# Editing an antibody Fv against a PC4-domain protein

The target is the transcriptional coactivator p15 (PC4) C-terminal domain-containing protein from the DPANN group.

Target sequence: MVIFVEKEVGRIPKNENTEIVVKVDDYGGTPGVTIREFVTSDRYTGFTKQGTRITKDQWDAFKKLIEEVKFD

Starting Fv, numbered sequentially along its heavy (H:) and light (L:) chains: VH: QVQLQQSGPRLVRPSQTLSLTCAISGDSITTENYSWNWIRQSPSRGLEWLGYTLGEDDENNDYAVSVKSRITVNPDTSRNQFTLQLNSVTPEDTALYYCARIKFGGPAQYWGQGTLVTVSS VL: QSALTQPASVSGSPGQSITISCTGTSSDDDDFVFVSWYQQHPDKAPKVLLYYVNRRASGVSSRFSGSKSGNTASLTISGLQAEDQADYHCSSADFNGTYVFGGGTKLTVL

In silico complex, binder last:
């Protein structure tokens, strides 16, 4: 059995206690990208339920959509 | 070693509030990436996840739909413990109650010893 | 309303392989992703065997393996031993970290 190692790609600050984290993981053989909030506070440090996941099969479609985003 | 030690009453009258406590030793309730959960088990319903707290504000707690209107899970960092409050109990809430530490999004690796709570007149 | 369906019982003889199924009641995309399996002996709390479908928890024998196809996950126990006689529970978590369990399967080792 091949063990898939999770890899954190990077983080984007959201506010003073919260970051948006992008990482690659496989959830038992289904590779994908997880985009999820990470909180640091006195009562909890870690991931929250806010986020989404883009699987490897969806990734090319997702990238094409992102590249079409324009801010006017 | 991480251990979860449960305490609370074993008999609760209908319409009252069931309150249980789970004390944590060997680690801190603030340890990164853990949710603090209550799960119950009965012959008729099997295992039933009830809810968790992440130890933040209420927005990051979550509860099973079946009990959402009656349940609260509260962390207590000063005592390194968390509690279950289940309001307005009926005999259908009779069950063996477990607390559990779950790495967020992962398996329930550490369980308390279980508390059999009977709801009866 | 058990959200996950398991057979009530299965049996096998020592040395054989058995498989226990766990089937979701809805589409498997968001609600049937993080499948775990637990072993429970009488009067004891459940113990995790597998998580994320096919990853063994620390200290769990390679005789236990998992797979998933569509809306059905499977636990396979090879080289069945007497101490494998227990209840087995599947669970699934959604992206928000909420959990549902199957009804449980009683494994009898003949």
């Amino acid at each position: 059995m091949v063990i898939f190692v999770e890899k954190e790609v990077g983080r984007i600050p959201k506010n003073e206690n919260t970051e948006i984290v992008v990482k690659v993981d496989d959830y038992g053989g289904t590779p994908g990208v997880t985009i999820r909030e990470f909180v640091t506070s006195d009562r909890y440090t870690g991931f929250t339920k806010q986020g989404t996941r883009i699987t490897k099969d969806q990734w090319d479609a997702f990238k094409k959509l992102i590249e079409e985003v324009k801010f006017d | 070693q991480v251990q979860l030690q449960q305490s609370g009453p074993r008999l609760v009258r209908p319409s009252q509030t069931l309150s249980l406590t789970c004390a944590i030793s060997g680690d801190s309730i603030t340890t990164e990436n853990y949710s603090w959960n209550w799960i119950r088990q009965s012959p008729s319903r099997g295992l039933e996840w009830l809810g968790y707290t992440l130890g933040e504000d209420d927005e990051n707690n979550d509860y099973a739909v079946s009990v959402k209107s009656r349940i609260t899970v509260n962390p207590d960092t000063s005592r390194n413990q968390f509690t279950l409050q289940l309001n307005s109990v009926t005999p259908e809430d009779t069950a063996l109650y477990y607390c559990a530490r779950i790495k967020f999004g992962g398996p329930a690796q550490y369980w308390g010893q279980g508390t059999l709570v009977t709801v009866s007149s | 309303q058990s959200a996950l369906t398991q057979p009530a019982s299965v049996s096998g003889s020592p040395g054989q392989s058995i498989t226990i199924s766990c089937t979701g009641t809805s589409s498997d995309d968001d609600d049937f992703v993080f499948v775990s399996w637990y072993q429970q002996h009488p009067d004891k709390a459940p113990k995790v065997l597998l998580y994320y479908v096919n990853r063994r928890a620390s200290g769990v024998s390679s005789r236990f393996s998992g797979s998933k196809s569509g809306n059905t996950a499977s636990l396979t126990i090879s080289g069945l031993q007497a101490e494998d006689q227990a209840d087995y529970h599947c669970s699934s978590a959604d992206f928000n970290g909420t959990y549902v369990f199957g009804g449980g399967t009683k494994l009898t080792v003949l």

All structures and outcomes here are computed predictions, and none has been confirmed by experiment.

## 1. L:F34D and L:N96L

The starting design, the first incumbent, cannot be placed reliably on the target, so its contacts are unknown. What happens when L:Phe34 in CDR-L1 becomes acidic and L:Asn96 in CDR-L3 becomes hydrophobic?

Predicted binding is reduced, and both edits are dropped. This candidate's placement is also uncertain, leaving the loss unexplained.

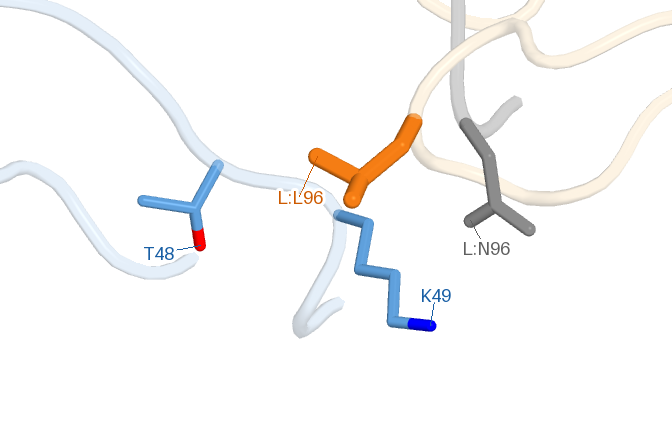
L:N96L beside target Thr48 and Lys49, with the old side chain gray, the new one orange and target residues blue. These views use one predicted model apiece and draw its polar contacts as dashes; the description keeps to bonds found in a majority of the models.

## 2. H:E56D and L:F34I

Neither H:Glu56 in CDR-H2 nor L:Phe34 has known partners. How do a shorter acid and a branched aliphatic side chain fare?

Predicted binding is essentially unchanged, so the incumbent stays. Neither new residue touches the target consistently, which may be why.

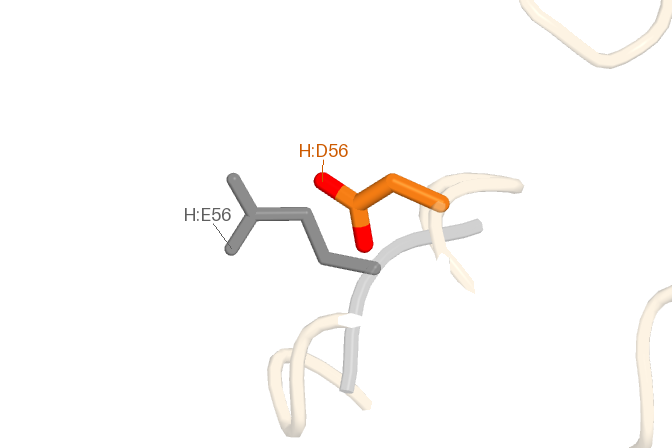
H:E56D, with no target residue near enough to draw.

## 3. H:N33D and H:F104Y

With the incumbent's contacts still unknown, what comes of charging H:Asn33 in CDR-H1 and adding a hydroxyl to H:Phe104 in CDR-H3?

The pair is expected to hurt and is discarded. No dependable complex emerges to show why.

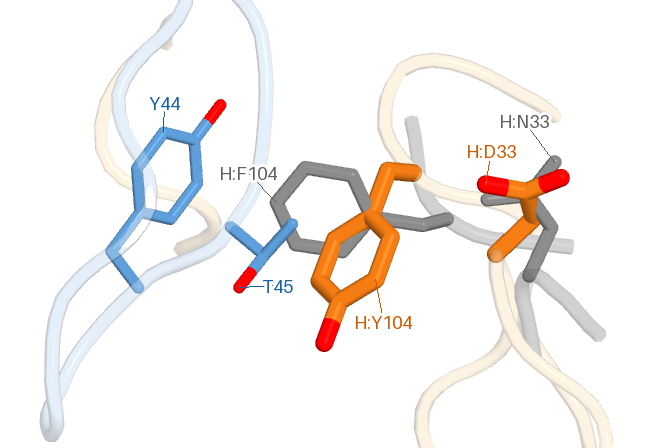
H:N33D and H:F104Y with target Tyr44 and Thr45.

## 4. H:L54W

Does a large aromatic ring make a difference at H:Leu54, a CDR-H2 residue with no established contacts?

The predicted effect is neutral, and leucine stays. Where this candidate sits on the target remains uncertain.

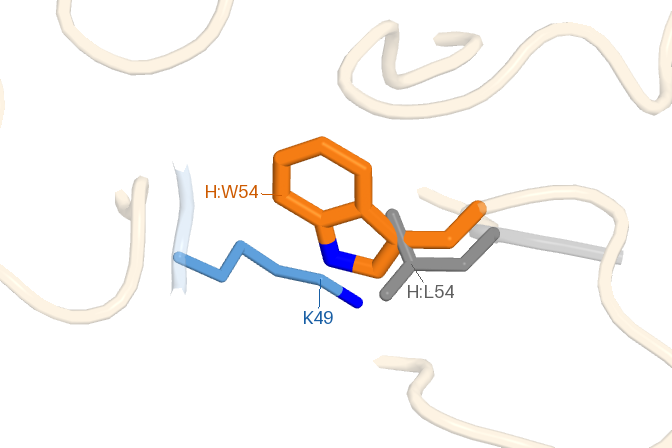
H:L54W with target Lys49.

## 5. L:R55G

What if L:Arg55 in CDR-L2, also without known partners, loses its charged side chain altogether?

The edit is predicted to be harmless but is not adopted. Since neither design docks convincingly, this says little about the arginine's value in a formed interface.

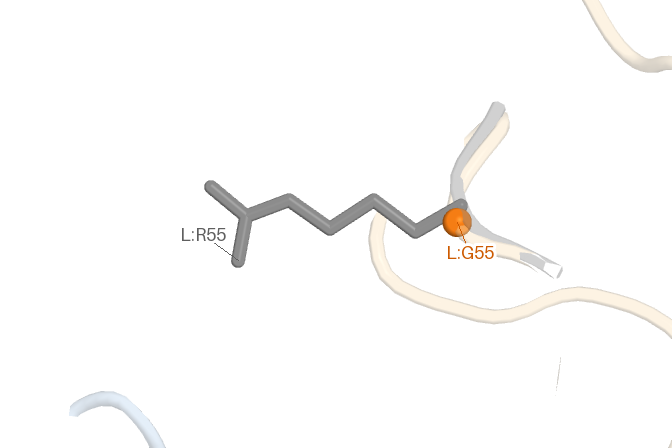
L:R55G, with no target residue within drawing range.

## 6. L:V33I and L:A57P

No contacts can be assigned to L:Val33 in CDR-L1 or L:Ala57 in CDR-L2. What follows from slightly enlarging the first and stiffening the backbone at the second?

Predicted binding is improved, and this candidate becomes the incumbent. L:Ile33 rests against target Tyr27 and Thr30, while L:Pro57 has no lasting partner. Isoleucine may cover the tyrosine ring better, or proline may steady its loop, but the effects cannot be separated.

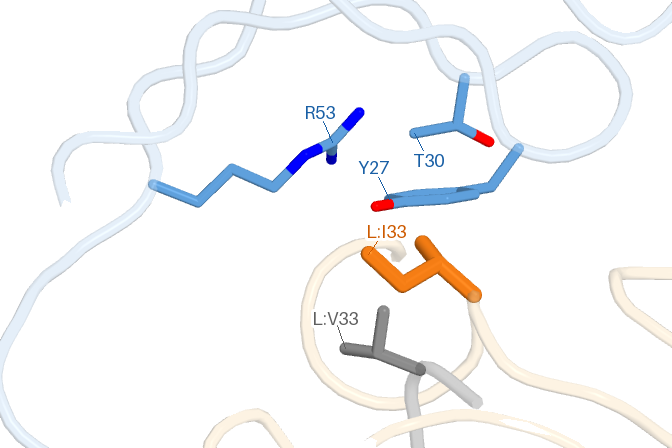
L:V33I with target Tyr27, Thr30 and Arg53.

## 7. H:W36R

H:Trp36 in CDR-H1 makes no consistent contact with the target. What does a flexible, positive arginine do in its place?

The predicted effect is strongly positive, and the edit is carried forward. H:Arg36 hydrogen-bonds to the backbone of target Arg43. H:Glu56 gains a salt bridge to that arginine and a hydrogen bond to target Ser41, and H:Leu54 settles against target Thr48. Meanwhile, H:Glu59 loses its backbone hydrogen bond to target Lys49, and L:Ile33 leaves target Thr30.

Much of the benefit may be indirect, with removal of the bulky ring letting CDR-H2 fit the target better.

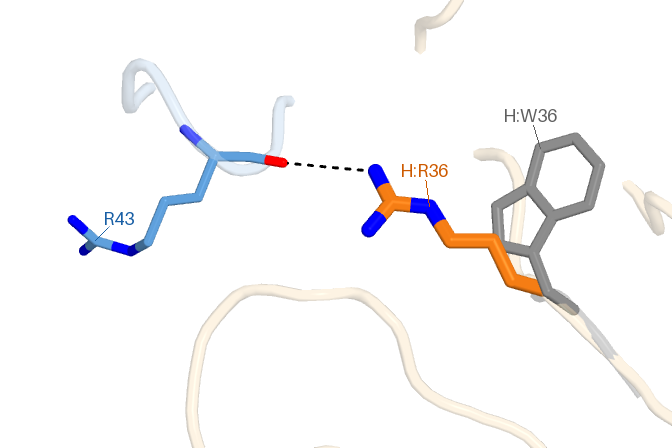
H:W36R with target Arg43.

## 8. H:Y34F and H:G105M

H:Tyr34 in CDR-H1 grazes target Tyr44, and H:Gly105 in CDR-H3 has no regular partner. What results from removing the tyrosine's hydroxyl and replacing glycine with a long side chain?

Predicted binding is about the same, and the incumbent stands. H:Phe34 still grazes target Tyr44, and H:Met105 lies against target Arg36. H:Tyr52 and L:Ile33 pick up target Lys49 and Thr30, respectively, while H:Thr77 parts from target Arg43. The gains and losses may offset each other.

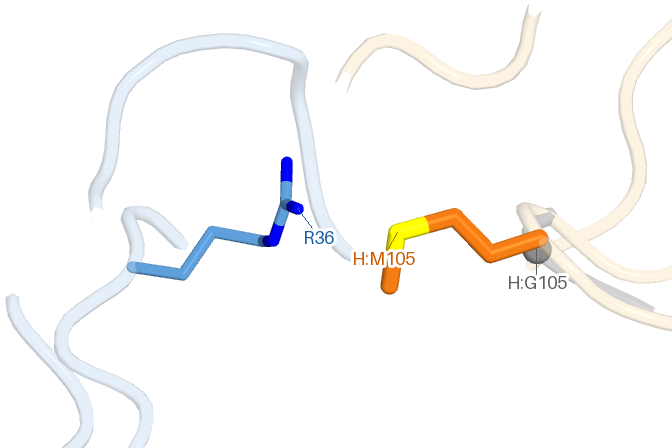
H:G105M with target Arg36.

## 9. H:G105M and L:F34L

In the incumbent, H:Gly105 has no regular partner and L:Phe34 leans on target Tyr27. What if the same methionine comes with a leucine in place of that phenylalanine?

This combination is expected to help, and both edits join the incumbent. H:Met105 meets target Arg36, which H:Phe104 releases. L:Leu34 stays on target Tyr27 and is joined there by L:Phe95. The H:Tyr52, L:Ile33 and H:Thr77 changes of candidate 8 recur, and H:Asn33 leaves target Gly46.

Comparison with candidate 8 suggests that the smaller leucine makes room around target Tyr27, although neither edit is tested alone.

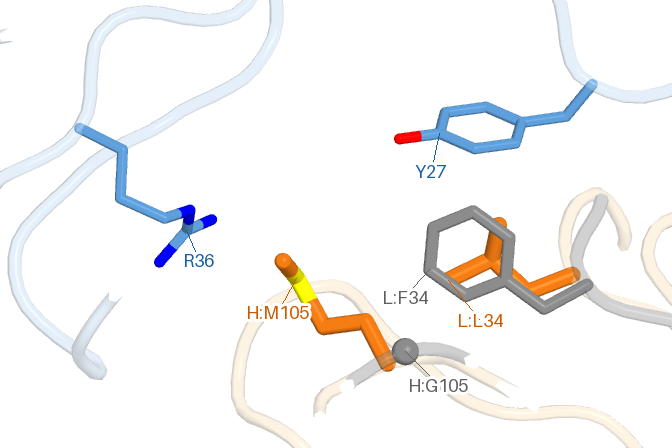
L:F34L and H:G105M with target Tyr27 and Arg36.

## 10. H:E32T

H:Glu32 in CDR-H1 lies across target Phe38 and Thr45. How does a short, uncharged threonine compare?

It is predicted to be harmless, with no gain to carry forward. H:Thr32 keeps target Thr45 but no longer reaches Phe38, suggesting that neither the charge nor that contact is essential.

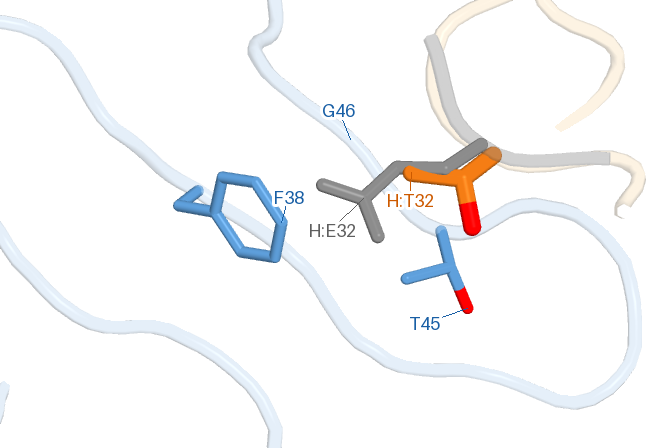
H:E32T with target Phe38, Thr45 and Gly46.

## 11. H:T31N and H:Y52A

H:Thr31 in CDR-H1 brushes target Thr45, and H:Tyr52 in CDR-H2 packs against target Lys49. What is the effect of an amide at the first position and a mere methyl at the second?

The predicted effect is negative, so the incumbent remains. H:Asn31 hydrogen-bonds to the backbone of target Arg43, but H:Ala52 has no steady partner. H:Glu32 and H:Glu56 lose their packing with target Thr45 and Tyr44, respectively, and H:Asn60 loses its hydrogen bond to target Gln50. Lost bulk may leave CDR-H2 unsupported, or the new bond may pull CDR-H1 aside.

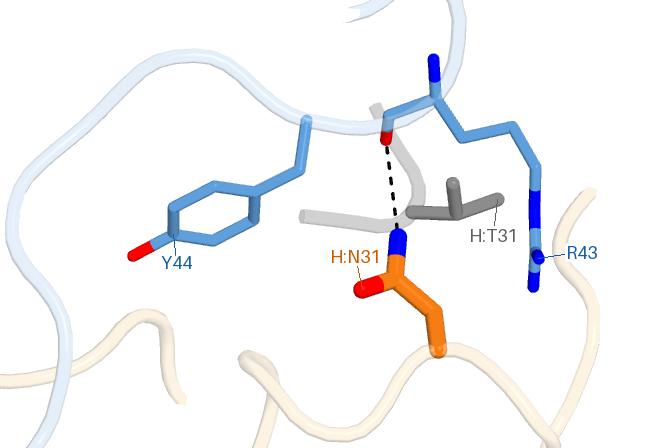
H:T31N with target Arg43 and Tyr44.

## 12. L:N54I and L:N96R

L:Asn54 in CDR-L2 skims target Val2 and Gly28, while L:Asn96 just reaches target Lys49. What happens when the first turns hydrophobic and the second positive?

Predicted binding is sharply reduced, and the candidate is rejected. L:Ile54 holds no contact, L:Arg96 only skims target Lys49, and the binder shifts. H:Glu32 comes off target Phe38 and Thr45, and H:Asn33 loses its backbone pairing with Thr45. Instead, H:Asn33 meets target Tyr44 and Thr48, and H:Thr31 meets target Arg43. Repulsion between the new arginine and the target lysine is one plausible cause, though the isoleucine may contribute.

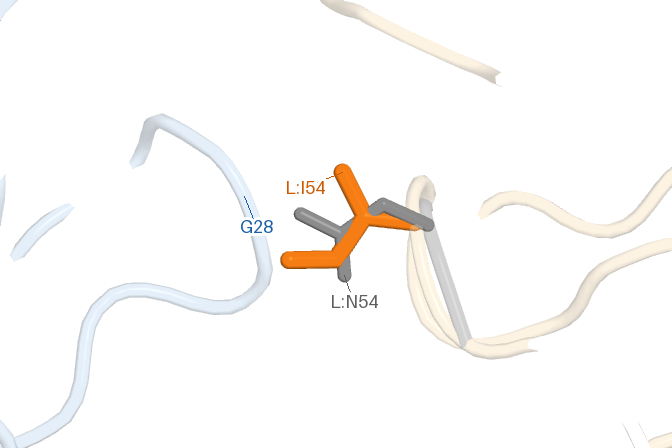
L:N54I with target Gly28.

## 13. H:R36K and H:Y52I

In this incumbent, H:Arg36 only brushes target Arg43, and H:Tyr52 rests on target Lys49. How do lysine and isoleucine perform in their places?

They leave predicted binding about unchanged and are not kept. H:Lys36 lightly touches target Tyr44, and H:Ile52 has no stable contact. H:Asn60 and H:Asp62 now pack against target Lys49, and H:Thr30 against target Arg43. These contacts may compensate, and isoleucine may supply supporting bulk that alanine lacks.

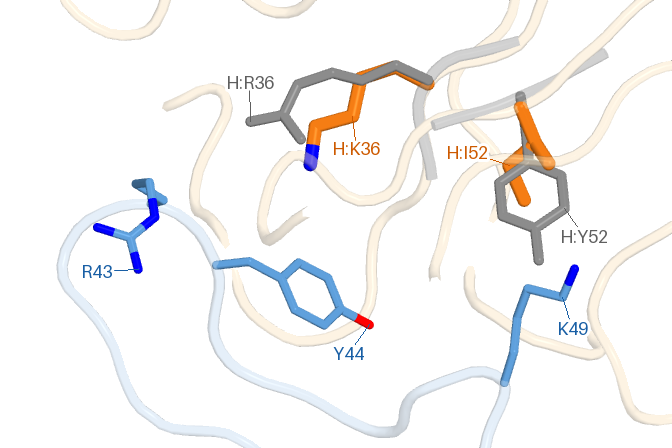
H:R36K and H:Y52I with target Arg43, Tyr44 and Lys49.

## 14. H:Y34F and L:N54R

H:Tyr34 has a glancing contact with target Tyr44, as L:Asn54 does with target Val2 and Gly28. What do phenylalanine and arginine bring?

The predicted effect is neutral, and the incumbent holds. H:Phe34 behaves like the tyrosine. L:Arg54 packs against target Gly28 and hydrogen-bonds to its backbone, but L:Arg55 loses target Phe4, possibly an even trade.

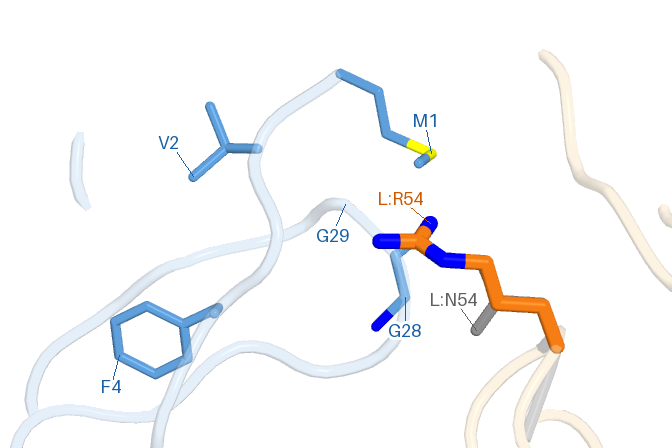
L:N54R with target Val2, Phe4 and Gly28 among its neighbors.

## 15. H:N33M and L:F95I

H:Asn33 pairs backbone to backbone with target Thr45 and hydrogen-bonds to the backbone of target Phe47. L:Phe95 in CDR-L3 sits against target Tyr27 and Arg53, its backbone bonding to target Arg36. What happens when both become aliphatic?

The pair is predicted to be harmful and is set aside. H:Met33 loses the hydrogen bonds and merely grazes target Tyr44 and Thr45. L:Ile95 keeps its backbone bond but exchanges its packing partners for target Thr52. H:Phe104 regains target Arg36, while H:Glu32, H:Tyr52 and H:Glu56 lose contacts. The missing amide, the missing ring or both could be responsible.

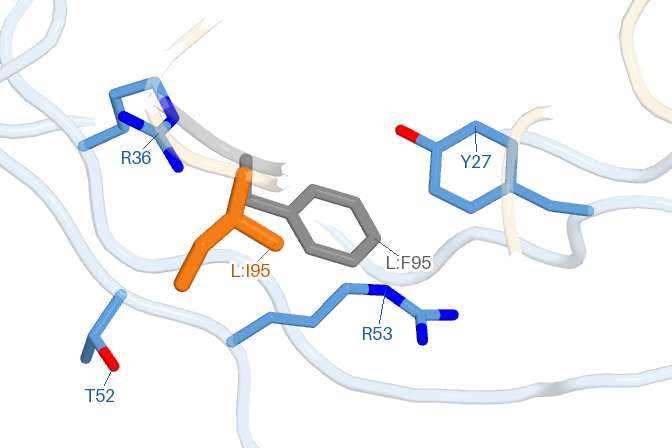
L:F95I with target Tyr27, Arg36, Thr52 and Arg53.

## What the target wants from a binder

Candidate 9 is the best design overall, with predicted binding greatly improved over the start. It carries H:W36R, H:G105M, L:V33I, L:F34L and L:A57P.

Final sequence: VH: QVQLQQSGPRLVRPSQTLSLTCAISGDSITTENYSRNWIRQSPSRGLEWLGYTLGEDDENNDYAVSVKSRITVNPDTSRNQFTLQLNSVTPEDTALYYCARIKFMGPAQYWGQGTLVTVSS VL: QSALTQPASVSGSPGQSITISCTGTSSDDDDFILVSWYQQHPDKAPKVLLYYVNRRPSGVSSRFSGSKSGNTASLTISGLQAEDQADYHCSSADFNGTYVFGGGTKLTVL

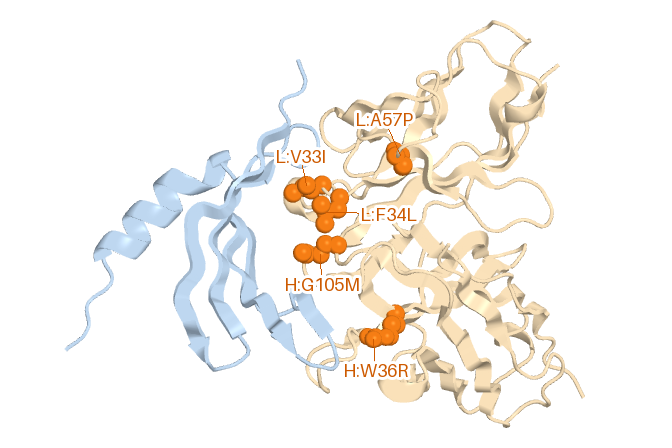
The final complex, with the target pale blue, the binder pale orange and side chains that differ from the start as orange spheres.

Along target residues 41 to 50, the predictions favor polar anchors backed by hydrophobic packing. Acidic H:Glu56 and H:Asp62 pair with target Arg43 and Lys49, respectively, and the amides H:Asn33 and H:Asn60 hydrogen-bond to the target backbone. H:Tyr52, H:Leu54 and H:Phe104 supply bulk. Arginine is strongly preferred to tryptophan at H:36, where lysine also appears tolerable.

Around target Tyr27, they favor aliphatic L:Ile33 and L:Leu34 beside aromatic L:Tyr52 and L:Phe95. H:Met105 covers target Arg36, L:Arg55 engages target Phe4 and Asp26, and L:Asp30 hydrogen-bonds to target Gln58.

The predictions argue against replacing H:Asn33, L:Phe95 or L:Asn96, trimming H:Tyr52 to alanine, or placing an acid at L:34, though each warning rests on paired edits. They also favor judging the interface as a whole, since a contact gained at one position often comes with a loss elsewhere.